Changing a minibinder against a bacterial histidine kinase

The target is a bacterial signal transduction histidine kinase, possibly just one domain of it, and the binder is a 92-residue minibinder.

Target sequence: MDTSGKLDSSASSFKILLAEDNPVNQKVAKRVLNHLGYQADIVNNGVEAIKAIANTAYDLILMDIQMPEMDGLETTKYIRKQESETQLPPIAIVAMTANATDDDQNLCRDAGMNDYISKPIQIEKLKNLLQYYESAKT

Starting binder: DDDEFRRLLMRFVKRAGRVLEKADEEEREELAEKFLRVIEILLGYSEGRDKAIILLEAAEEMEDDELEEFFEWVLEFAGDDEIFRELRRILQ

Modelled complex:
Amino acid sequence: MDTSGKLDSSASSFKILLAEDNPVNQKVAKRVLNHLGYQADIVNNGVEAIKAIANTAYDLILMDIQMPEMDGLETTKYIRKQESETQLPPIAIVAMTANATDDDQNLCRDAGMNDYISKPIQIEKLKNLLQYYESAKT
Amino acid sequence: DDDEFRRLLMRFVKRAGRVLEKADEEEREELAEKFLRVIEILLGYSEGRDKAIILLEAAEEMEDDELEEFFEWVLEFAGDDEIFRELRRILQ
């Protein structure tokens, strides 16, 4: 049985979801990710993020904390509950936050987020974070 | 590549000019100062030209009414950039 057709795009297999409601932030993050060799699907809020993960198996979510409809903390709690109830492996969730106080970091960790980055996105910090999570996937 | 950077910068300057022409007269001077500072930042990325290209490519995907927020984004982003601070010091 020839399986080569199933694995022909393994280099692009690290699937990222970007949940961000601000279109300028979306477009800058998209170009930064592309520069680093990654592609991302983009959603505008937590409700859309939940729908997206139902249709695609993402490896990492860049999750803005402050979004309309459903914020990033609420969204993360929902995803973690779904994963527990369906015995799915947890998706890496990285908070995007304007302020990284100790209280903010504790709230993100308590919601089930794996890491955080500050906004505006700094290219080198995002690069190091993505390399870490991509290598941890293996 | 200097040619890619120049093409991207030229398109950005033309678009920013249209934004300035559409601005109310009382807002135009402040917006023009922001635009000039953004250009100064983009030109100052001499050692990290990739950052300028990334930002200019992002701007290519923006609508004209998003450019004012992009100007503010660039100004905030550059506020922590050591290279830009040194360029400002040299140019004073």

The site runs along a target helix bearing nonpolar P23, V24, V28 and V32, positively charged K27, K30 and R31, and polar N25 and H35. Beside it lie N22 and the stretch from P120 to I123. The binder meets this surface mainly with its third and fourth helices.

All structures and outcomes here are computed predictions, and none comes from an experiment. Each trial modifies the best design so far and is compared with it. The changed residues are always the binder's.

In trial 1, is I54A/E69D deleterious to binding? I54 rests against target R31, V32 and H35, while E69 hydrogen-bonds to target N22 and touches V24.

Prediction: Yes, deleterious. The variant cannot be placed reliably on the target and is dropped. Both side chains get shorter, so alanine may leave a gap, or aspartate may fall short of N22.

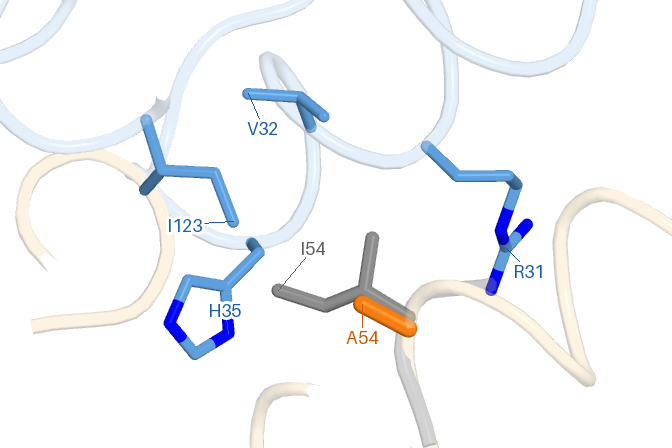
I54A, laid onto the earlier design's pose, is shown near target R31, V32, H35 and I123, with the old side chain gray, the new one orange and target residues blue. These views use one predicted model apiece and draw its polar contacts as dashes; the text counts only contacts that most of the models share.

If we introduced E57M/E76Q/D80F in trial 2, should we expect the binder to improve? E57 lies against target R31, E76 lies against P120, and D80 only grazes Q122.

Prediction: No, expect a decline, with no dependable binding position. Removing these acidic groups may weaken attraction to the positively charged site, though no single change can be blamed.

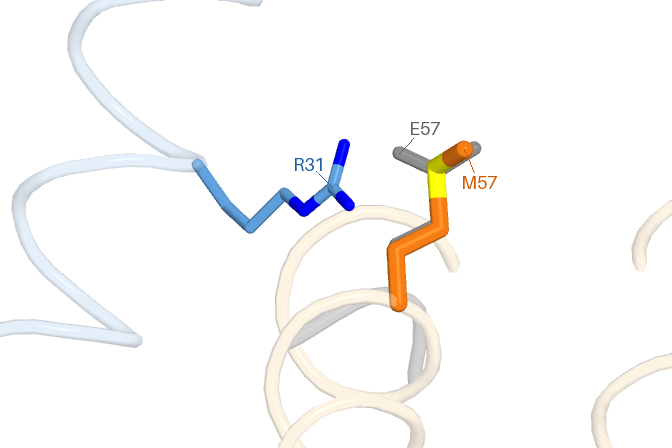
E57M is shown with target R31.

For trial 3, could you tell me whether L31H/E57Q improves affinity? Binder L31, in the second helix, has no lasting target contact, and E57 touches target R31.

Prediction: No, modelled affinity drops, and the binder's placement is uncertain. A polar histidine in place of leucine could disturb the binder's own fold, but the contacts do not settle the cause.

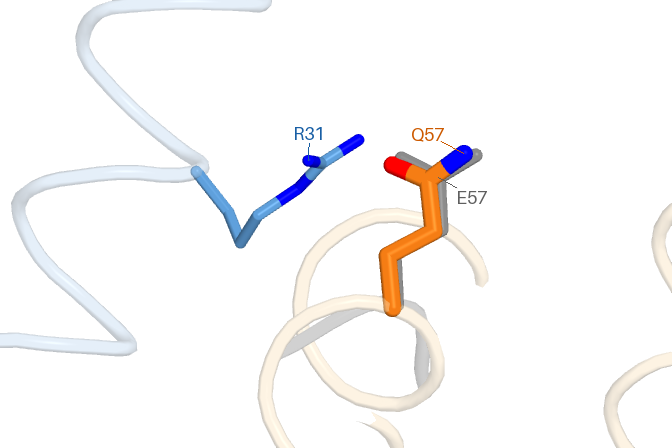
E57Q is shown with target R31.

If you tried A23L/W73Y in trial 4, what outcome would you anticipate? Binder A23 sits in a loop with no regular target contact. W73, in the fourth helix, hydrogen-bonds to target N25 and covers V28 and P120.

Prediction: A large improvement, and both changes are carried forward. Y73 still covers V28 and P120 but lacks the bond to N25, and binder F70 loses touch with V28. L23 stays off the interface. The smaller ring may fit better, or leucine may steady the binder, but the contacts alone do not explain the gain.

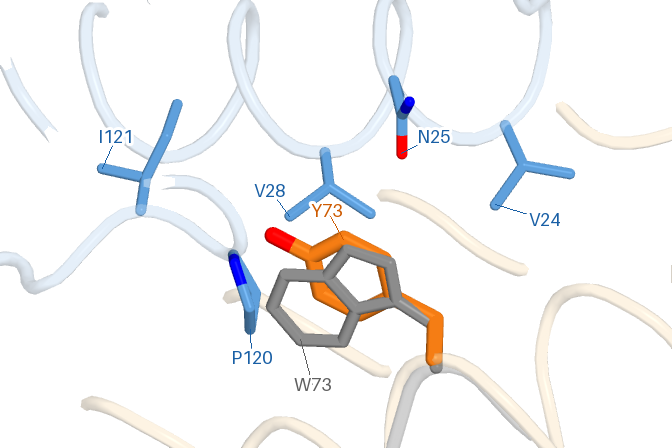
W73Y is shown with target V24, N25, V28, P120 and I121.

In trial 5, how does E63H/E66D alter recognition of the target? Loop residue E63 brushes target K27, while E66 forms a salt bridge with K27 and touches P23 and V24.

Prediction: Recognition worsens, so the variant is set aside. H63 makes no lasting contact, and D66 keeps only V24. Binder E61 loses a backbone hydrogen bond to K27, although L55 gains contact with V28 and A58 with K27. Aspartate keeps the charge but probably lacks the reach for the salt bridge.

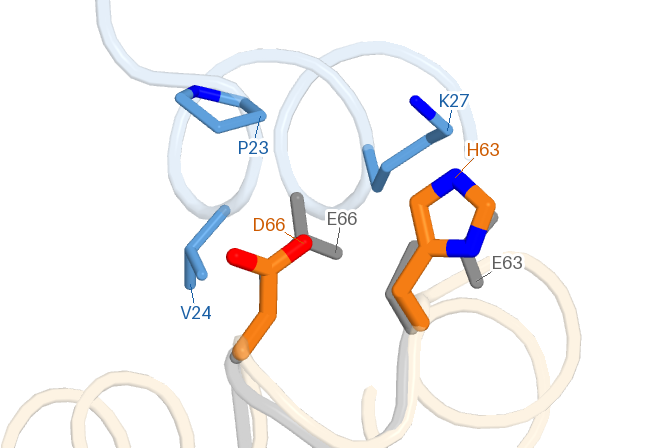
E66D and E63H are shown with target P23, V24 and K27.

Does E57Q/E76A/I83E, in trial 6, render the binder less effective? E57 touches target R31 and E76 touches P120, while I83, in the fifth helix, has no settled contact.

Prediction: No, more effective, and all three changes are kept. Q57 and A76 retain their partners, and E83 stays off the target. Neither old glutamate made a salt bridge, which may make their charges dispensable, but the source of the gain is unclear. E57Q's presence here casts suspicion on L31H in trial 3.

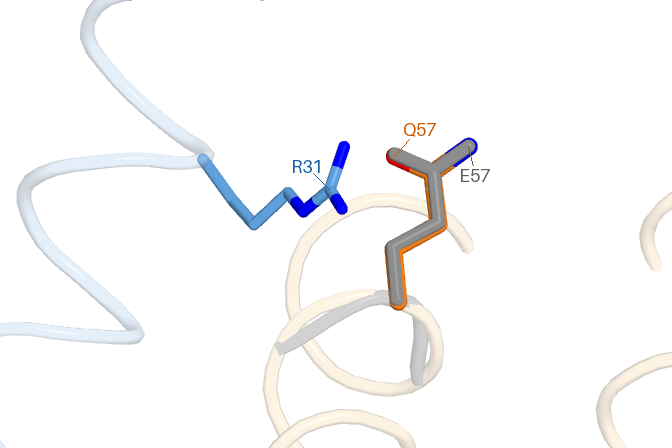
E57Q is shown with target R31.

In trial 7, is M62N/A76S deleterious to binding? M62, in the loop between the third and fourth helices, lies over target V24 and K27, and A76 meets P120.

Prediction: Yes, strongly deleterious, leaving no trustworthy arrangement of the complex. Both changes put polar groups against largely nonpolar surfaces, where shedding water would probably bring little return.

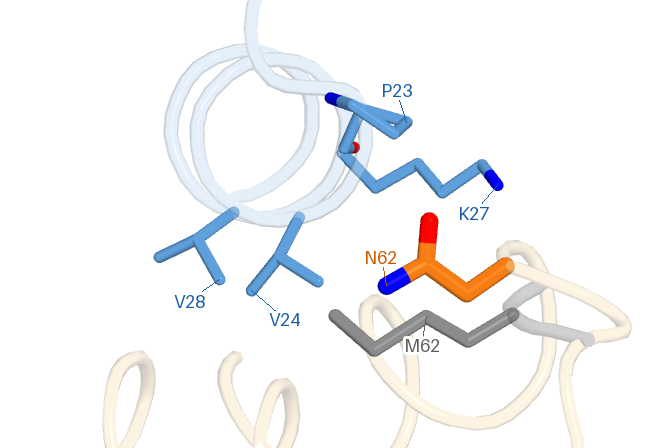
M62N, laid onto the earlier design's pose, is shown near target P23, V24, K27 and V28.

If we introduced E66D/E69Y in trial 8, should we expect improvement? E66 pairs with target K27 and touches P23 and V24, while E69 hydrogen-bonds to N22 and also touches V24.

Prediction: No, expect a steep decline. Y69 touches N22 and V24, but its hydrogen bond goes to N25. As in trial 5, D66 keeps only V24 and E61 loses its backbone bond to K27. The repetition suggests that shortening residue 66 loosens the hold on that lysine.

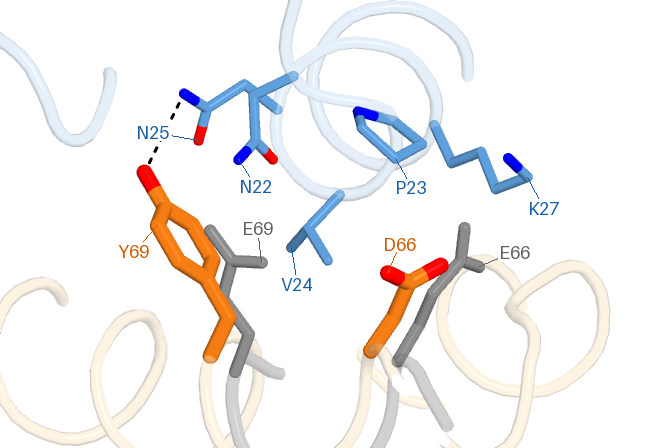
E69Y and E66D are shown with target N22, P23, V24, N25 and K27.

For trial 9, could you tell me whether Q57M/E61Q/A76I improves affinity? Q57 touches target R31 and A76 touches P120. E61 forms salt bridges with K30 and R31, besides its contact and backbone hydrogen bond with K27.

Prediction: No, computed affinity drops sharply. M57 and I76 keep their partners, and Q61 keeps K27, but the salt bridges vanish and binder F77 loses contact with target I123. Glutamine has glutamate's shape without its charge, making E61Q the likeliest cause.

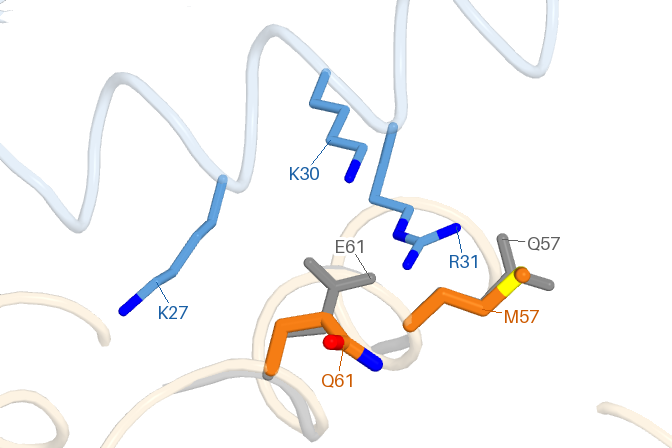
E61Q and Q57M are shown with target K27, K30 and R31.

If you tried I54V/D80Q in trial 10, what would you anticipate? I54 sits against target R31, V32 and H35, and D80 just skims P120 and Q122.

Prediction: Essentially no change, so the variant is not adopted. V54 holds the same partners and adds I123, which binder K51 also reaches. Q80 touches P120 and hydrogen-bonds to the backbone of target K119. Added contacts evidently need not bring a predicted gain.

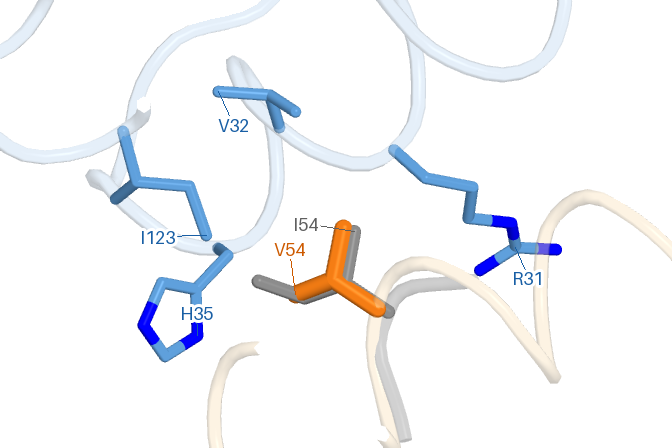
I54V is shown with target R31, V32, H35 and I123.

In trial 11, how does D50H/I54E/E66Y alter recognition? D50 touches target H35, I54 covers R31, V32 and H35, and E66 pairs with K27 beside P23 and V24.

Prediction: Recognition worsens greatly, and no reliable complex emerges. Glutamate at 54 would press a charge against nonpolar V32, and tyrosine at 66 cannot form a salt bridge. Either could contribute.

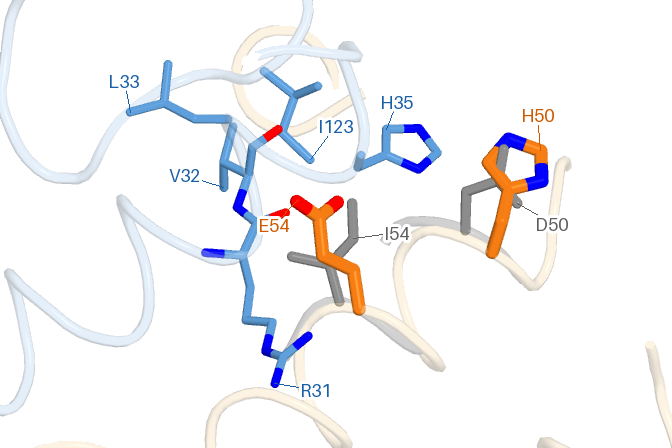
I54E and D50H, laid onto the earlier design's pose, are shown near target R31, V32, L33, H35 and I123.

Does Q57W/E66W/D80L, in trial 12, render the binder less effective? Q57 meets target R31, E66 meets P23, V24 and K27, and D80 lightly touches P120 and Q122.

Prediction: Yes, far less effective, with its position on the target in doubt. The tryptophans may be too bulky, and the charge partner for K27 is gone again.

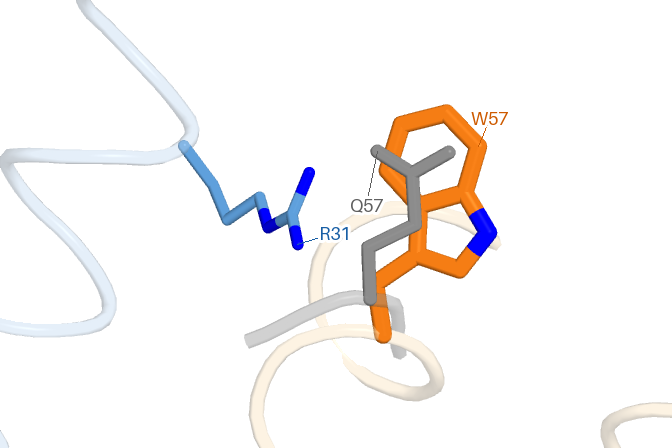
Q57W, laid onto the earlier design's pose, is shown near target R31.

In trial 13, is E69V/Y73F/D80N deleterious to binding? E69 bonds to target N22 beside V24, and D80 grazes P120 and Q122. Y73 covers V28 and P120 and, in the best design so far, hydrogen-bonds to the backbone of I121.

Prediction: Yes, severely, and the binder finds no convincing placement. Neither valine nor phenylalanine has a hydrogen-bonding side chain, so the links to N22 and I121 are probably both forfeited.

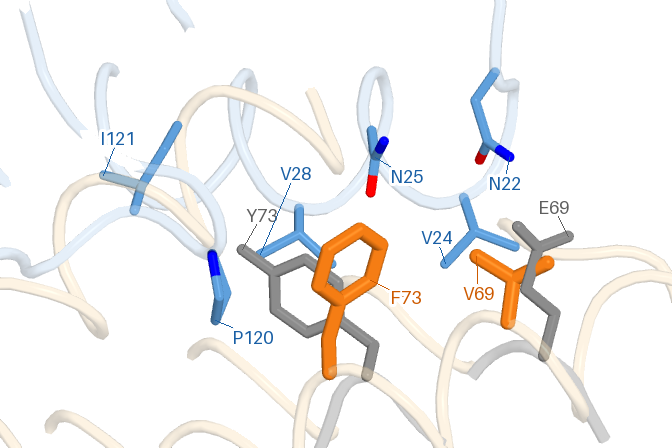
Y73F and E69V, laid onto the earlier design's pose, are shown near target N22, V24, N25, V28, P120 and I121.

If we introduced E66L/E69Y/Y73M in trial 14, should we expect improvement? These fourth-helix residues supply the salt bridge to target K27 and the hydrogen bonds to N22 and I121, respectively, while covering P23, V24, V28 and P120.

Prediction: No, expect a large decline and an unresolved binding position. Hydrophobic bulk seems a poor substitute for well-placed polar groups, though the three effects cannot be separated.

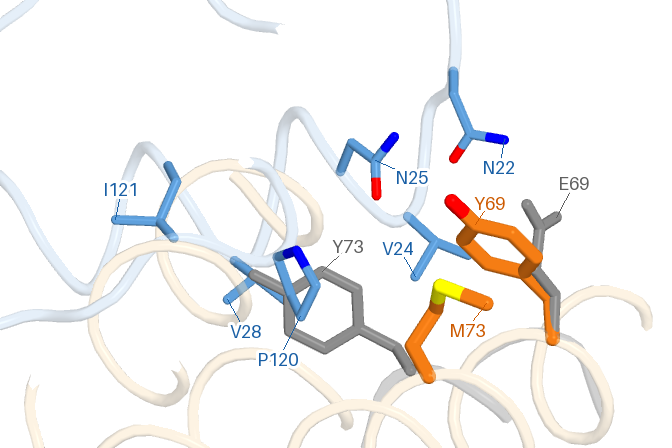
Y73M and E69Y, laid onto the earlier design's pose, are shown near target N22, V24, N25, V28, P120 and I121.

For trial 15, could you tell me whether Q57I/E66R/E69D improves affinity? Q57 touches target R31, E66 pairs with K27, and E69 bonds to N22.

Prediction: No, expected affinity falls steeply, and the complex is poorly defined. Arginine at 66 would face a like charge on K27, and the shorter D69 may miss N22.

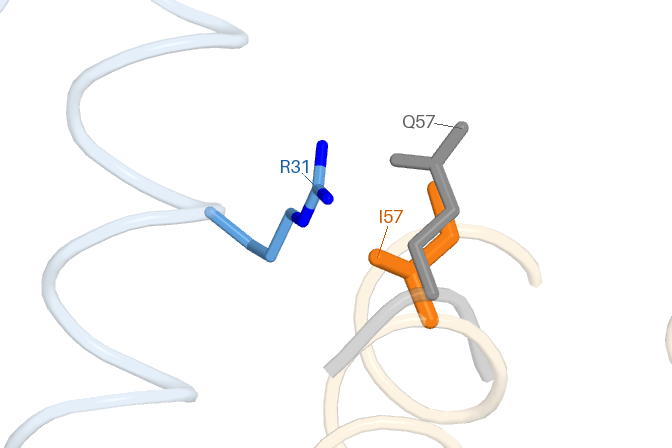
Q57I, laid onto the earlier design's pose, is shown near target R31.

If you tried A58L/A76R in trial 16, what would you anticipate? A58, in the third helix, nestles against target V28 and R31, and A76 against P120.

Prediction: A large decline. Both new residues keep those partners, but binder D50 loses H35, and I54 loses R31 and V32. Leucine plausibly acts as a wedge that lifts the third helix away, though arginine may share the blame.

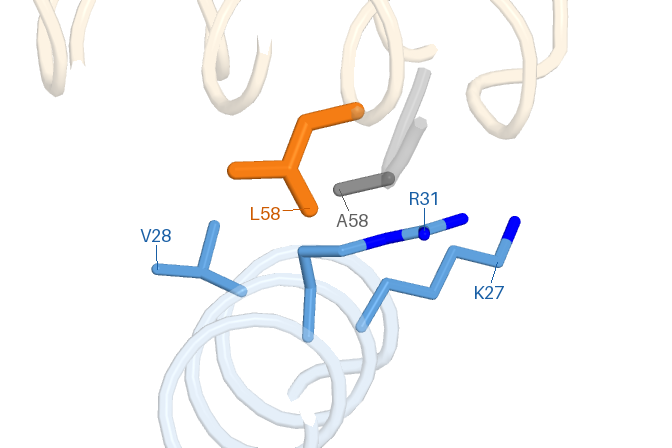
A58L is shown with target K27, V28 and R31.

In trial 17, how does R15K/I54V alter recognition? R15, in the first helix, has no regular target contact, and I54 lies against target R31, V32 and H35.

Prediction: Recognition improves, and both changes are carried forward. K15 stays off the interface, while V54 again adds I123. Binder F70 regains V28, and F77 trades I123 for contact and a backbone hydrogen bond with Q122. Valine may let the helices settle closer, but it brought no gain alongside D80Q, so it cannot take sole credit.

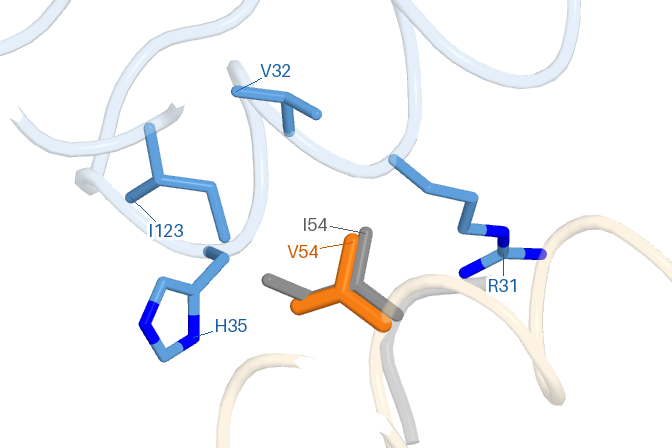
I54V is shown with target R31, V32, H35 and I123.

Does K51N/Q57E/E66K, in trial 18, render the binder less effective? K51 brushes target I123, Q57 touches R31, and E66 pairs with K27 beside P23 and V24.

Prediction: Yes, much less effective, with no credible placement. Glutamate at 57 was tolerated in earlier designs, so repulsion between K66 and target K27 is the more likely cause.

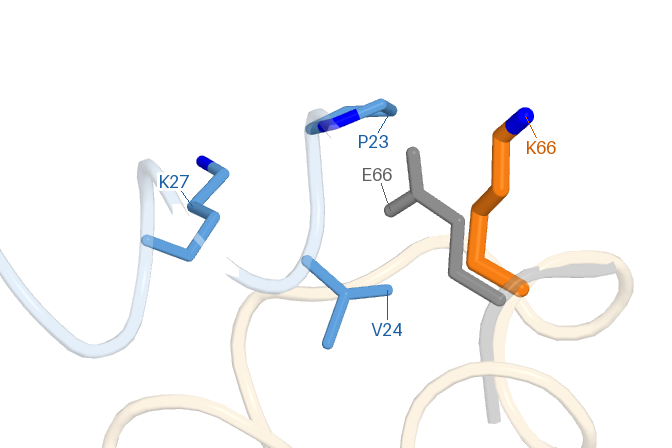
E66K is shown with target P23, V24 and K27.

The best design overall comes from trial 17 and carries R15K/A23L/I54V/E57Q/W73Y/E76A/I83E. It is predicted to bind far better than the starting design, with a confidently modelled interface.

Final binder: DDDEFRRLLMRFVKKAGRVLEKLDEEEREELAEKFLRVIEILLGYSEGRDKAIVLLQAAEEMEDDELEEFFEYVLAFAGDDEEFRELRRILQ

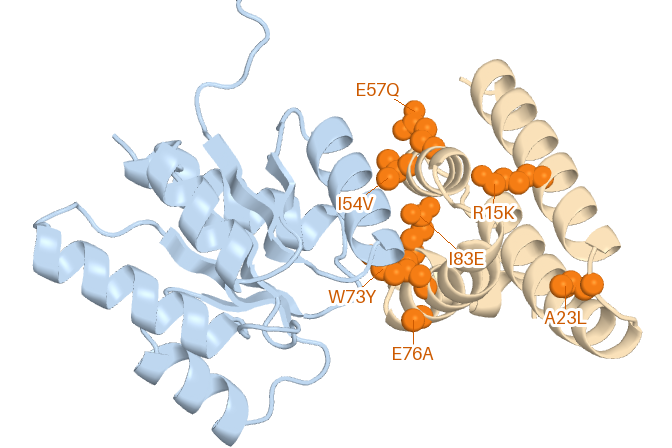
The whole final complex is shown with the target pale blue, the binder pale orange and side chains that differ from the start as orange spheres.

What does this target want from a binder? Since changes always came in groups, the lessons for single positions are inferences. The predictions favor glutamates at binder 61, for target K30 and R31, at 66, for K27, and at 69, for N22. Every variant that replaced any of them fared worse, even when aspartate preserved the charge.

Around the target's nonpolar patches, the predictions favor a close fit: valine or isoleucine at 54 against V32, little alanine at 58 against V28, and M62 and F70 over V24. Tyrosine at 73 suits V28 and P120 while bonding to the I121 backbone, with A76 and F77 also covering P120. Glutamine serves at 57 beside R31, and D50 meets H35.

The predictions argue against positive charge facing K27, shortened or neutralized glutamates at 61, 66 and 69, bulk at 58, alanine or a charge at 54, a small polar residue at 62, and removal of the hydroxyl at 73.